Shaping a nanobody to a molybdopterin synthase sulfur carrier subunit

The site on this small bacterial protein, the sulfur carrier subunit of molybdopterin synthase, posed a problem of mixed chemistry. Acidic and basic side chains lay among hydrophobic ones, on a surface formed by strands, loops and helices. A binder had to cover the nonpolar atoms while leaving the charges and exposed backbone with suitable partners.

Target sequence: MIAVRFFASLRDAVGTAGLDLGSSRMPADLDGLLCVLRERLDGEAYAAITGASVRIAVNQTLVEGNAALTAGDEVAFLPPVSGG

Starting nanobody sequence: QVQLQESGGGLVQAGGSLRLSCAASGSISSINIMGWYRQAPGKQRELLASIDDKDFEIYADSVKDRFTISRDNAKNTVYLQINSLKPEDTAVYYCNSKDFRSRDDADNYWGQGTQVTVSS

Here is the predicted structure of the unmutated complex.
Amino acid sequence: MIAVRFFASLRDAVGTAGLDLGSSRMPADLDGLLCVLRERLDGEAYAAITGASVRIAVNQTLVEGNAALTAGDEVAFLPPVSGG
Amino acid sequence: QVQLQESGGGLVQAGGSLRLSCAASGSISSINIMGWYRQAPGKQRELLASIDDKDFEIYADSVKDRFTISRDNAKNTVYLQINSLKPEDTAVYYCNSKDFRSRDDADNYWGQGTQVTVSS
Repeated sequence: MIAVRFFASLRDAVGTAGLDLGSSRMPADLDGLLCVLRERLDGEAYAAITGASVRIAVNQTLVEGNAALTAGDEVAFLPPVSGG
Repeated sequence: QVQLQESGGGLVQAGGSLRLSCAASGSISSINIMGWYRQAPGKQRELLASIDDKDFEIYADSVKDRFTISRDNAKNTVYLQINSLKPEDTAVYYCNSKDFRSRDDADNYWGQGTQVTVSS
């Protein structure tokens, strides 16, 4: 299982604070996770979580680029904080 | 062209259970994602669960311990088992089908919704 979490304004944009992905065909990396989310979320929700200022954390650690995922990982989408 | 018909809603006491059904008819793509959403008055519609053509399920965190999505491909029907119902689960529950003609080209179809009302 991979847990996906959405914070602050992203919760309203997606309509939930989080999604849990089953383990049978879980994505192997962030690019794969984004493909799943593109298919499952509406276009406005997907656009919000992929905005240029949105940061992604895997297990509470910010990542850049494509990161590998394993079962039990938590992926968080974080909007920018004020003050830049 | 896909038509979706939800059923199984109703009035239920808190702690109770319902099984919602969504029957799909028409020209259904072999590559599809079916999902359940709900919307309470004055609130945004929220995704609860979805299941693809290979039975890959996802759940909203808020309901993952209480709701279970499943499908019967022979009947072109998707189900949502909703357990341990609370008054805050009161909403209209909608079925959605996202039918892919290609990887990047999909049509969205919505049912009319079925009311679930949970009394305390």

All the structures and effects described here were model predictions, and none was checked by experiment. Residues are numbered sequentially along each chain, not by an antibody scheme.

At the start, the binder's CDR2 ran alongside the target's strand, making backbone hydrogen bonds to D20 and the nearby G22. It also met the target's R25, in a loop, and R40, on a helix. CDR1 and CDR3 reached the target's E39, while the framework touched its R5, D12, G18 and D20. Each variant changed the binder and was compared with the best design so far.

1. I33V, in CDR1, was predicted to bind more tightly. Isoleucine had rested against the target's E39 and R40, whereas valine, one carbon smaller, kept only the R40 contact. The binder's D52 also came near the like-charged E39. Neither change obviously explained the gain, though a smaller side chain may have fitted more easily beside the helix. This variant became the best design so far.

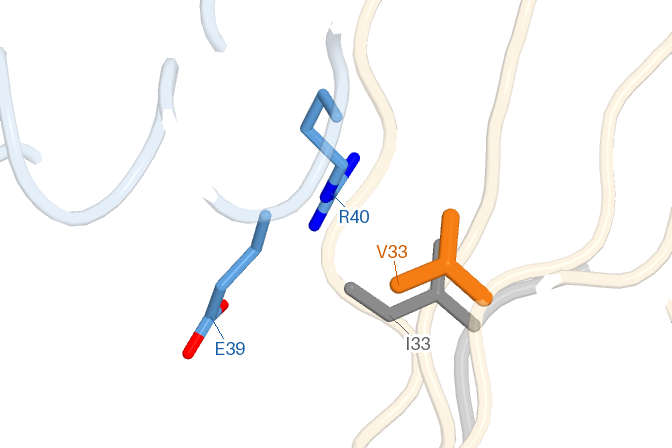
I33V beside the target's E39 and R40, with the old side chain gray, the new one orange and target residues blue. Throughout, dashed lines are the polar contacts of just the one model drawn; some don't hold up in repeat predictions, and the text doesn't count them.

2. K98N, in CDR3, was strongly disfavored by the calculation. Lysine had only brushed the target from E39 to D42. With asparagine, the nanobody adopted a different pose, and position 98 lay loosely against the target's P80, V81 and S82. Such light contacts hardly accounted for the loss, but a long, positive side chain may have helped to orient the binder near those acidic residues.

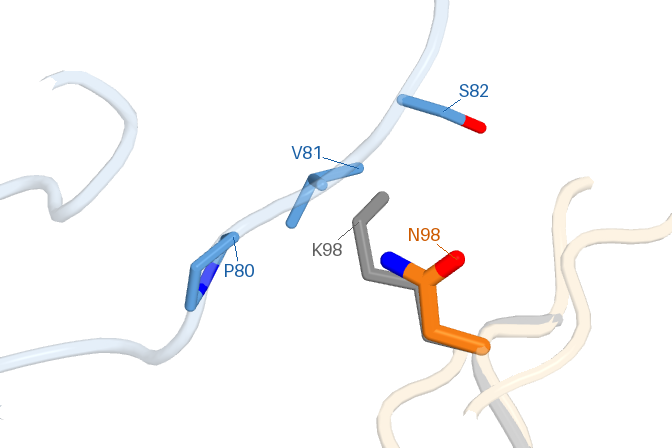
K98N with the target's P80, V81 and S82, the old binder laid onto the new pose.

3. V33F was predicted to bind far more weakly. Valine had sat against the target's R40, but with phenylalanine the model could not place the binder reliably. The ring was probably too bulky for the space beside the helix, and valine stayed.

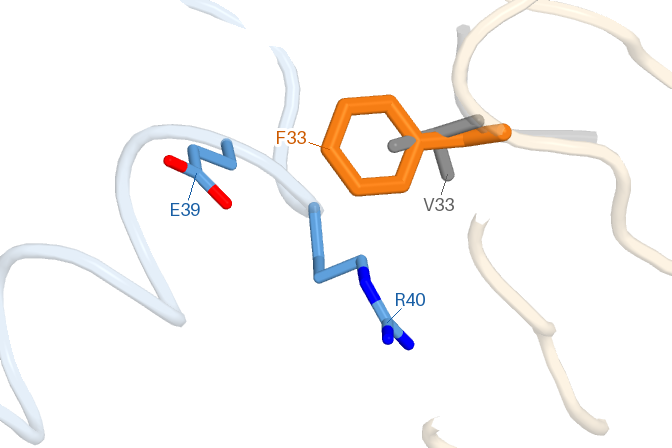
V33F near the target's E39 and R40.

4. With D104E, in CDR3, predicted binding was essentially unchanged. Aspartate had formed a salt bridge with the target's R38, which the longer glutamate only grazed. Meanwhile, the binder's K98 gained a salt bridge to the target's D42. One ion pair may have offset the other, or neither mattered much. The substitution was not kept.

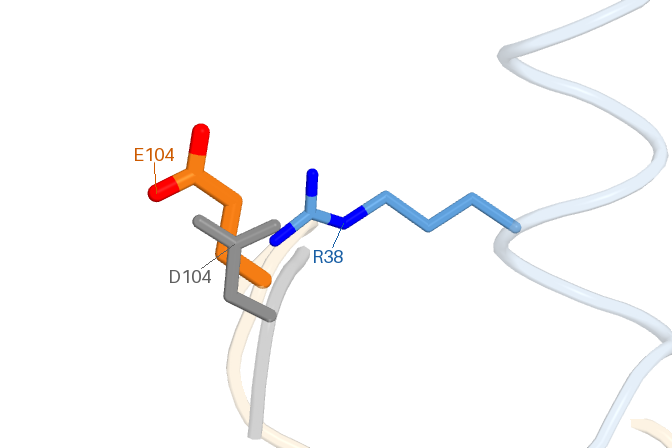
D104E and the target's R38.

5. I58Y, in CDR2, was predicted to diminish binding sharply. Isoleucine had nestled against the target's L19, L21 and R40, a patch to which the arginine could contribute the nonpolar part of its side chain. Tyrosine left the complex without a dependable arrangement, suggesting that a large, rigid ring could not replace a compact aliphatic group there.

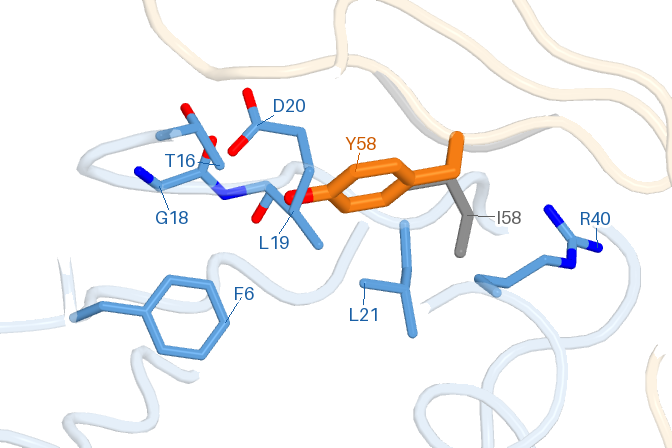
I58Y among target residues including L19, L21 and R40, the variant laid onto the earlier design's pose.

6. For D52S, also in CDR2, predicted binding was greatly reduced. The aspartate had made salt bridges with both R25 and R40 of the target, and with serine no trustworthy complex emerged. Serine removed the repulsion from the target's E39, but being short and neutral, it presumably could not hold the arginines together.

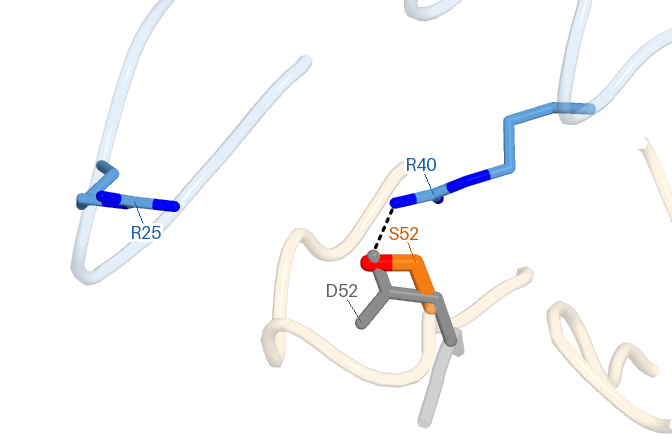
D52S with the target's R25 and R40.

7. The calculation heavily disfavored V33R. An arginine might have paired with the target's E39, but the valine's contact had been with R40, and the variant's placement was too uncertain to interpret. Like charge may have added to the problem, although bulk was the feature that arginine shared with the disfavored phenylalanine.

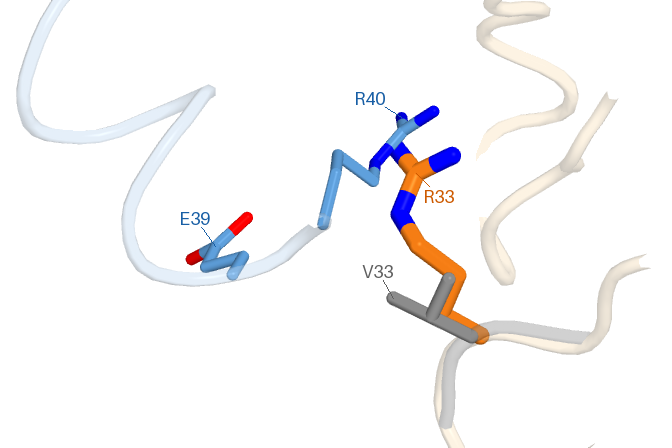
V33R near the target's E39 and R40, the variant laid onto the earlier design's pose.

8. D52E was predicted to bind much more weakly. Glutamate preserved the charge that had engaged the target's R25 and R40, yet the model settled on no convincing binding mode. Together with the serine result, this suggested that the position needed both a negative charge and the shorter reach of aspartate.

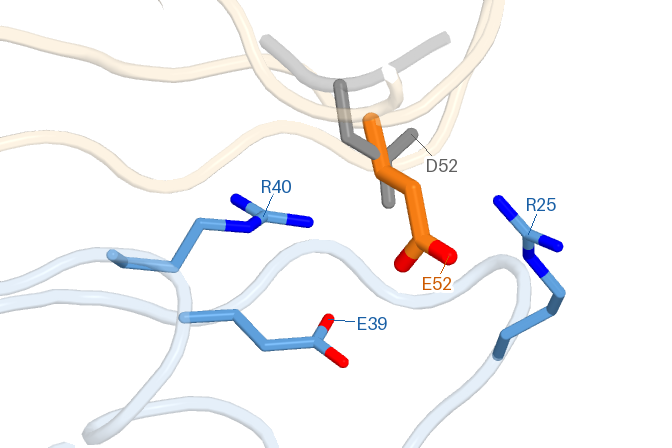
D52E with the target's R25, E39 and R40.

9. K98R left predicted binding about where it was. Where lysine had made only glancing contacts, arginine hydrogen-bonded to the backbone of the target's R40 and L41. The salt bridge from the binder's D104 to the target's R38 disappeared. Unlike asparagine, arginine retained length and positive charge, which may be why it was tolerated. With no net gain, lysine remained.

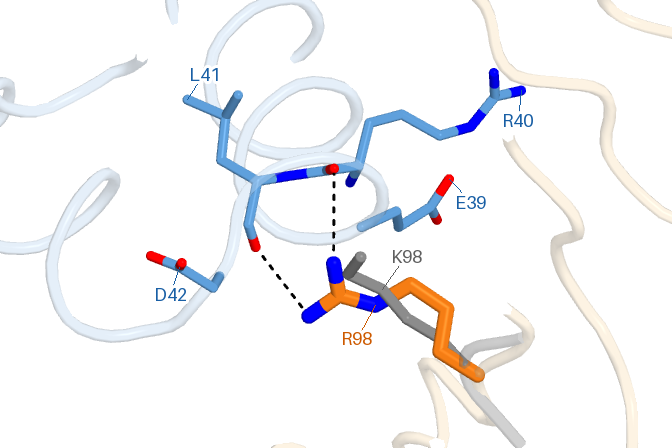
K98R beside the target's E39, R40, L41 and D42.

10. Y59E, in CDR2, made no appreciable difference to predicted binding. Both residues bonded to the target's D20 from backbone to backbone, an interaction that required no particular side chain. The binder's D104 again lost its salt bridge to the target's R38. The aromatic ring appeared dispensable, but glutamate brought no advantage and was not adopted.

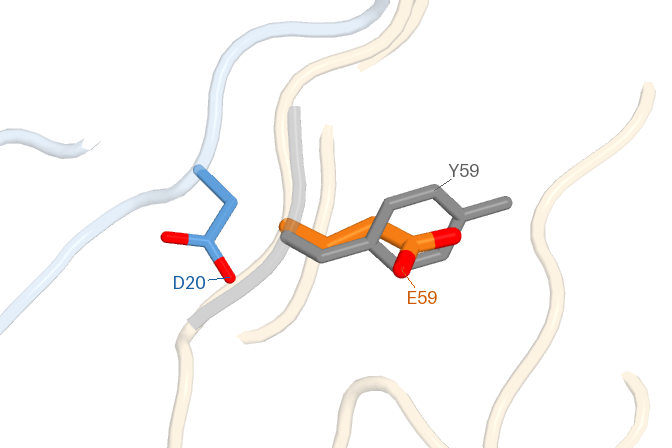
Y59E and the target's D20.

11. After D55F, in CDR2, predicted binding was again nearly unchanged. Aspartate had been in marginal contact with the target's R25, and phenylalanine found no lasting partner. Elsewhere, the binder's K98 settled against the target's R40 and paired with D42, the binder's D105 approached that same acidic D42, and D104 lost its bridge to the target's R38. Position 55 seemed too peripheral to benefit from a hydrophobic ring, and aspartate stayed.

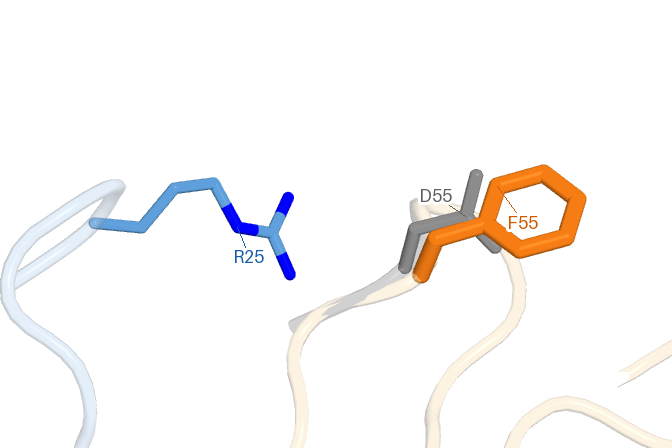
D55F and the target's R25.

12. I58W was predicted to diminish binding severely. Replacing the isoleucine that lay against the target's L19, L21 and R40 once more left no reliable model of the complex. Tryptophan offered ample hydrophobic surface, so the likely obstacle was size and shape, as with tyrosine.

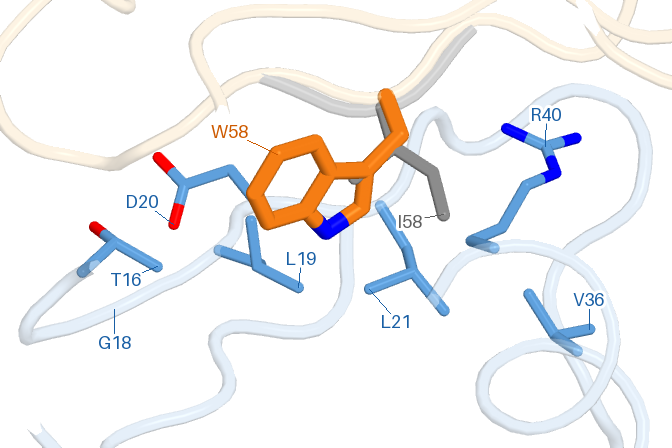
I58W among target residues including L19, L21, V36 and R40, the variant laid onto the earlier design's pose.

13. Y59V was favored by the calculation. The backbone hydrogen bond to the target's D20 persisted, and the binder's K64 lost its packing against that residue, so the contacts offered no clear explanation. Valine's branched side chain suits an extended backbone, and may have steadied the strand pairing in a way that tyrosine and glutamate did not. The best design so far now carried I33V+Y59V.

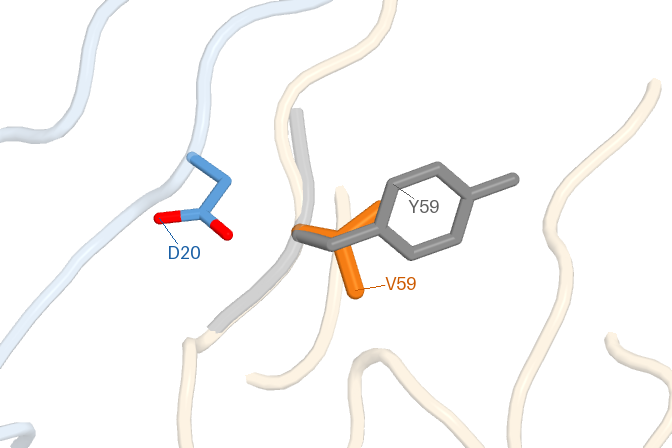
Y59V and the target's D20.

14. With F56H, in CDR2, predicted binding was markedly reduced. Phenylalanine had spread across the target's L21, G22, R25, M26 and V36, while histidine reached only S24 and R25. The backbone hydrogen bond to the target's R40 survived, but the binder's K54 no longer leaned on R25. The smaller, more polar ring apparently left the hydrophobic patch poorly covered.

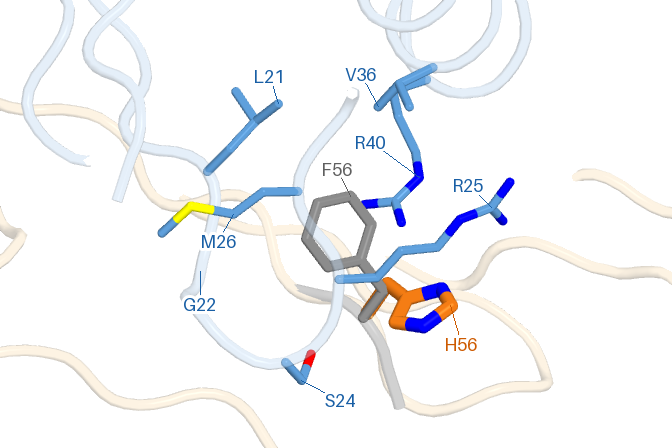
F56H with the target's L21, G22, S24, R25, M26, V36 and R40.

15. D52E, this time on the I33V+Y59V design, was again strongly disfavored by the calculation. Here glutamate kept the salt bridges to the target's R25 and R40, and stayed near E39. Its neighbors changed, however: the binder's K54 lost its packing against the target's R25 and F56 came away from G22, while D55 gained a backbone hydrogen bond with the target's S24. The extra carbon seemed to preserve the ion pairs at the expense of the surrounding fit.

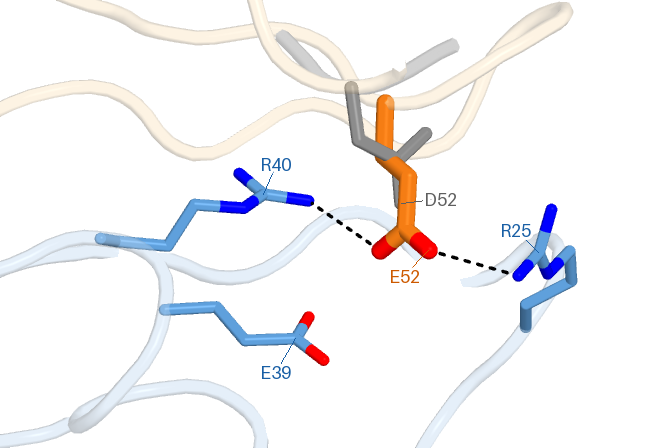
D52E with the target's R25, E39 and R40.

16. F56Y was predicted to boost binding. Tyrosine retained phenylalanine's contacts with the target's G22, R25, M26 and V36, and the backbone hydrogen bond to R40. It gave up the L21 contact but added a hydrogen bond to the backbone of the target's G22. The gain plausibly came from giving the hydroxyl a partner while keeping a full-sized ring. The best design so far became I33V+F56Y+Y59V.

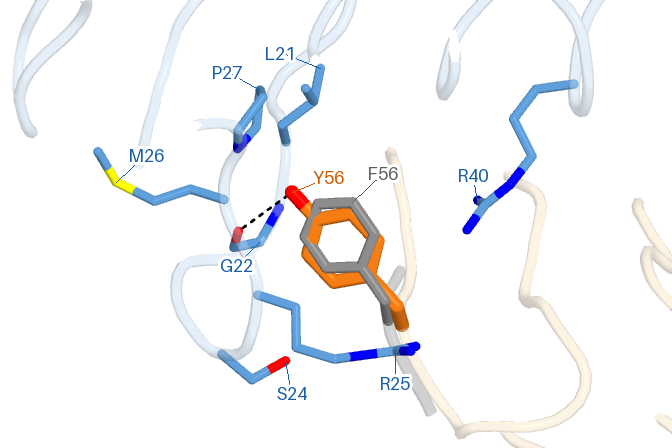
F56Y among target residues including L21, G22, R25, M26 and R40.

17. K54W, in CDR2, was predicted to bind more weakly. The lysine had lain along the target's R25 and made a backbone hydrogen bond with it. Tryptophan kept the packing but not the bond. Although aromatic rings often stack well on arginine, this one may have nudged the loop out of position, and lysine was retained.

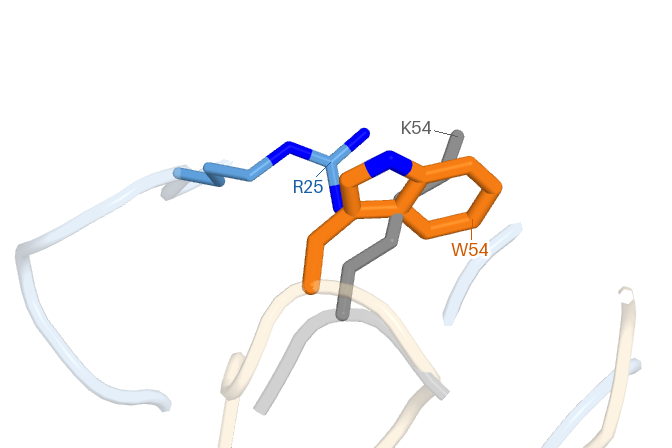
K54W and the target's R25.

18. Y56Q reduced predicted binding. Glutamine hydrogen-bonded to the backbone of the target's S24 and R25 and to R40, and the position kept its own backbone bond to R40. However, tyrosine's bond to the target's G22 was gone, along with its packing against G22, R25, M26 and V36. As with histidine, a polar side chain seemed a poor replacement for a broad ring, so tyrosine stayed.

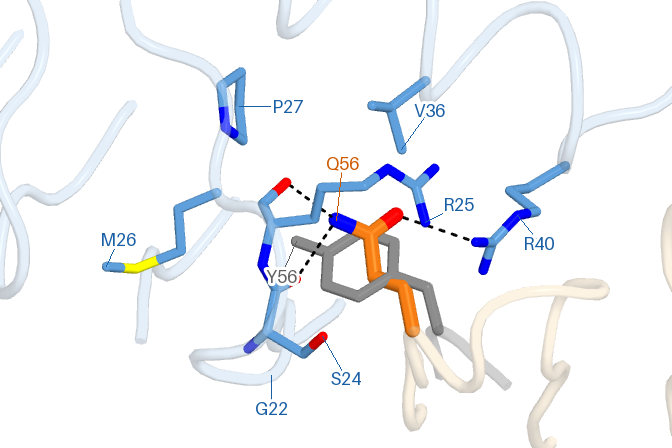
Y56Q among target residues including G22, S24, R25, M26, V36 and R40.

The best design overall was I33V+F56Y+Y59V. It was predicted to bind far more tightly than the starting nanobody, and its interface was modelled with confidence.

Final sequence: QVQLQESGGGLVQAGGSLRLSCAASGSISSINVMGWYRQAPGKQRELLASIDDKDYEIVADSVKDRFTISRDNAKNTVYLQINSLKPEDTAVYYCNSKDFRSRDDADNYWGQGTQVTVSS

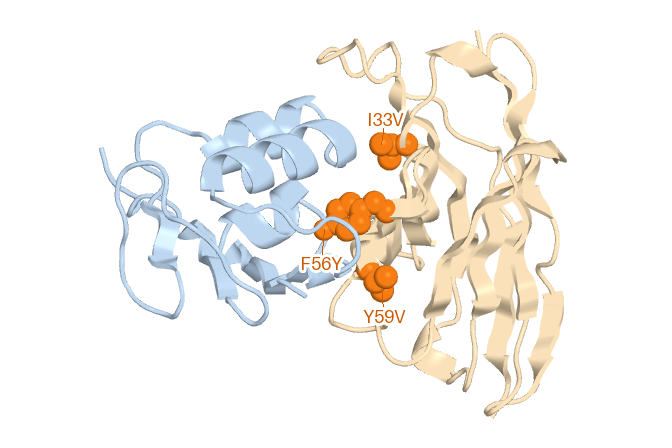
The whole final complex, with the target pale blue, the binder pale orange and the side chains that differ from the start shown as orange spheres.

What this target wanted, according to the predictions, was a closely fitted CDR2 gathered around its R25 and R40. The calculation favored aspartate at binder position 52 to bridge those arginines, isoleucine at 58 against the target's L19 and L21, and tyrosine at 56 to cover M26 and V36 while bonding to G22. It preferred valine at 33, beside the target's helix, and at 59, where the backbone paired with the target's D20. Lysine suited position 54, and a long, positive side chain suited 98, whereas 55 and 104 tolerated the substitutions tried. The changes to avoid, on these predictions, were bulky residues at 33, 54 or 58, a neutral or longer residue at 52, a smaller polar residue at 56, and a short neutral one at 98.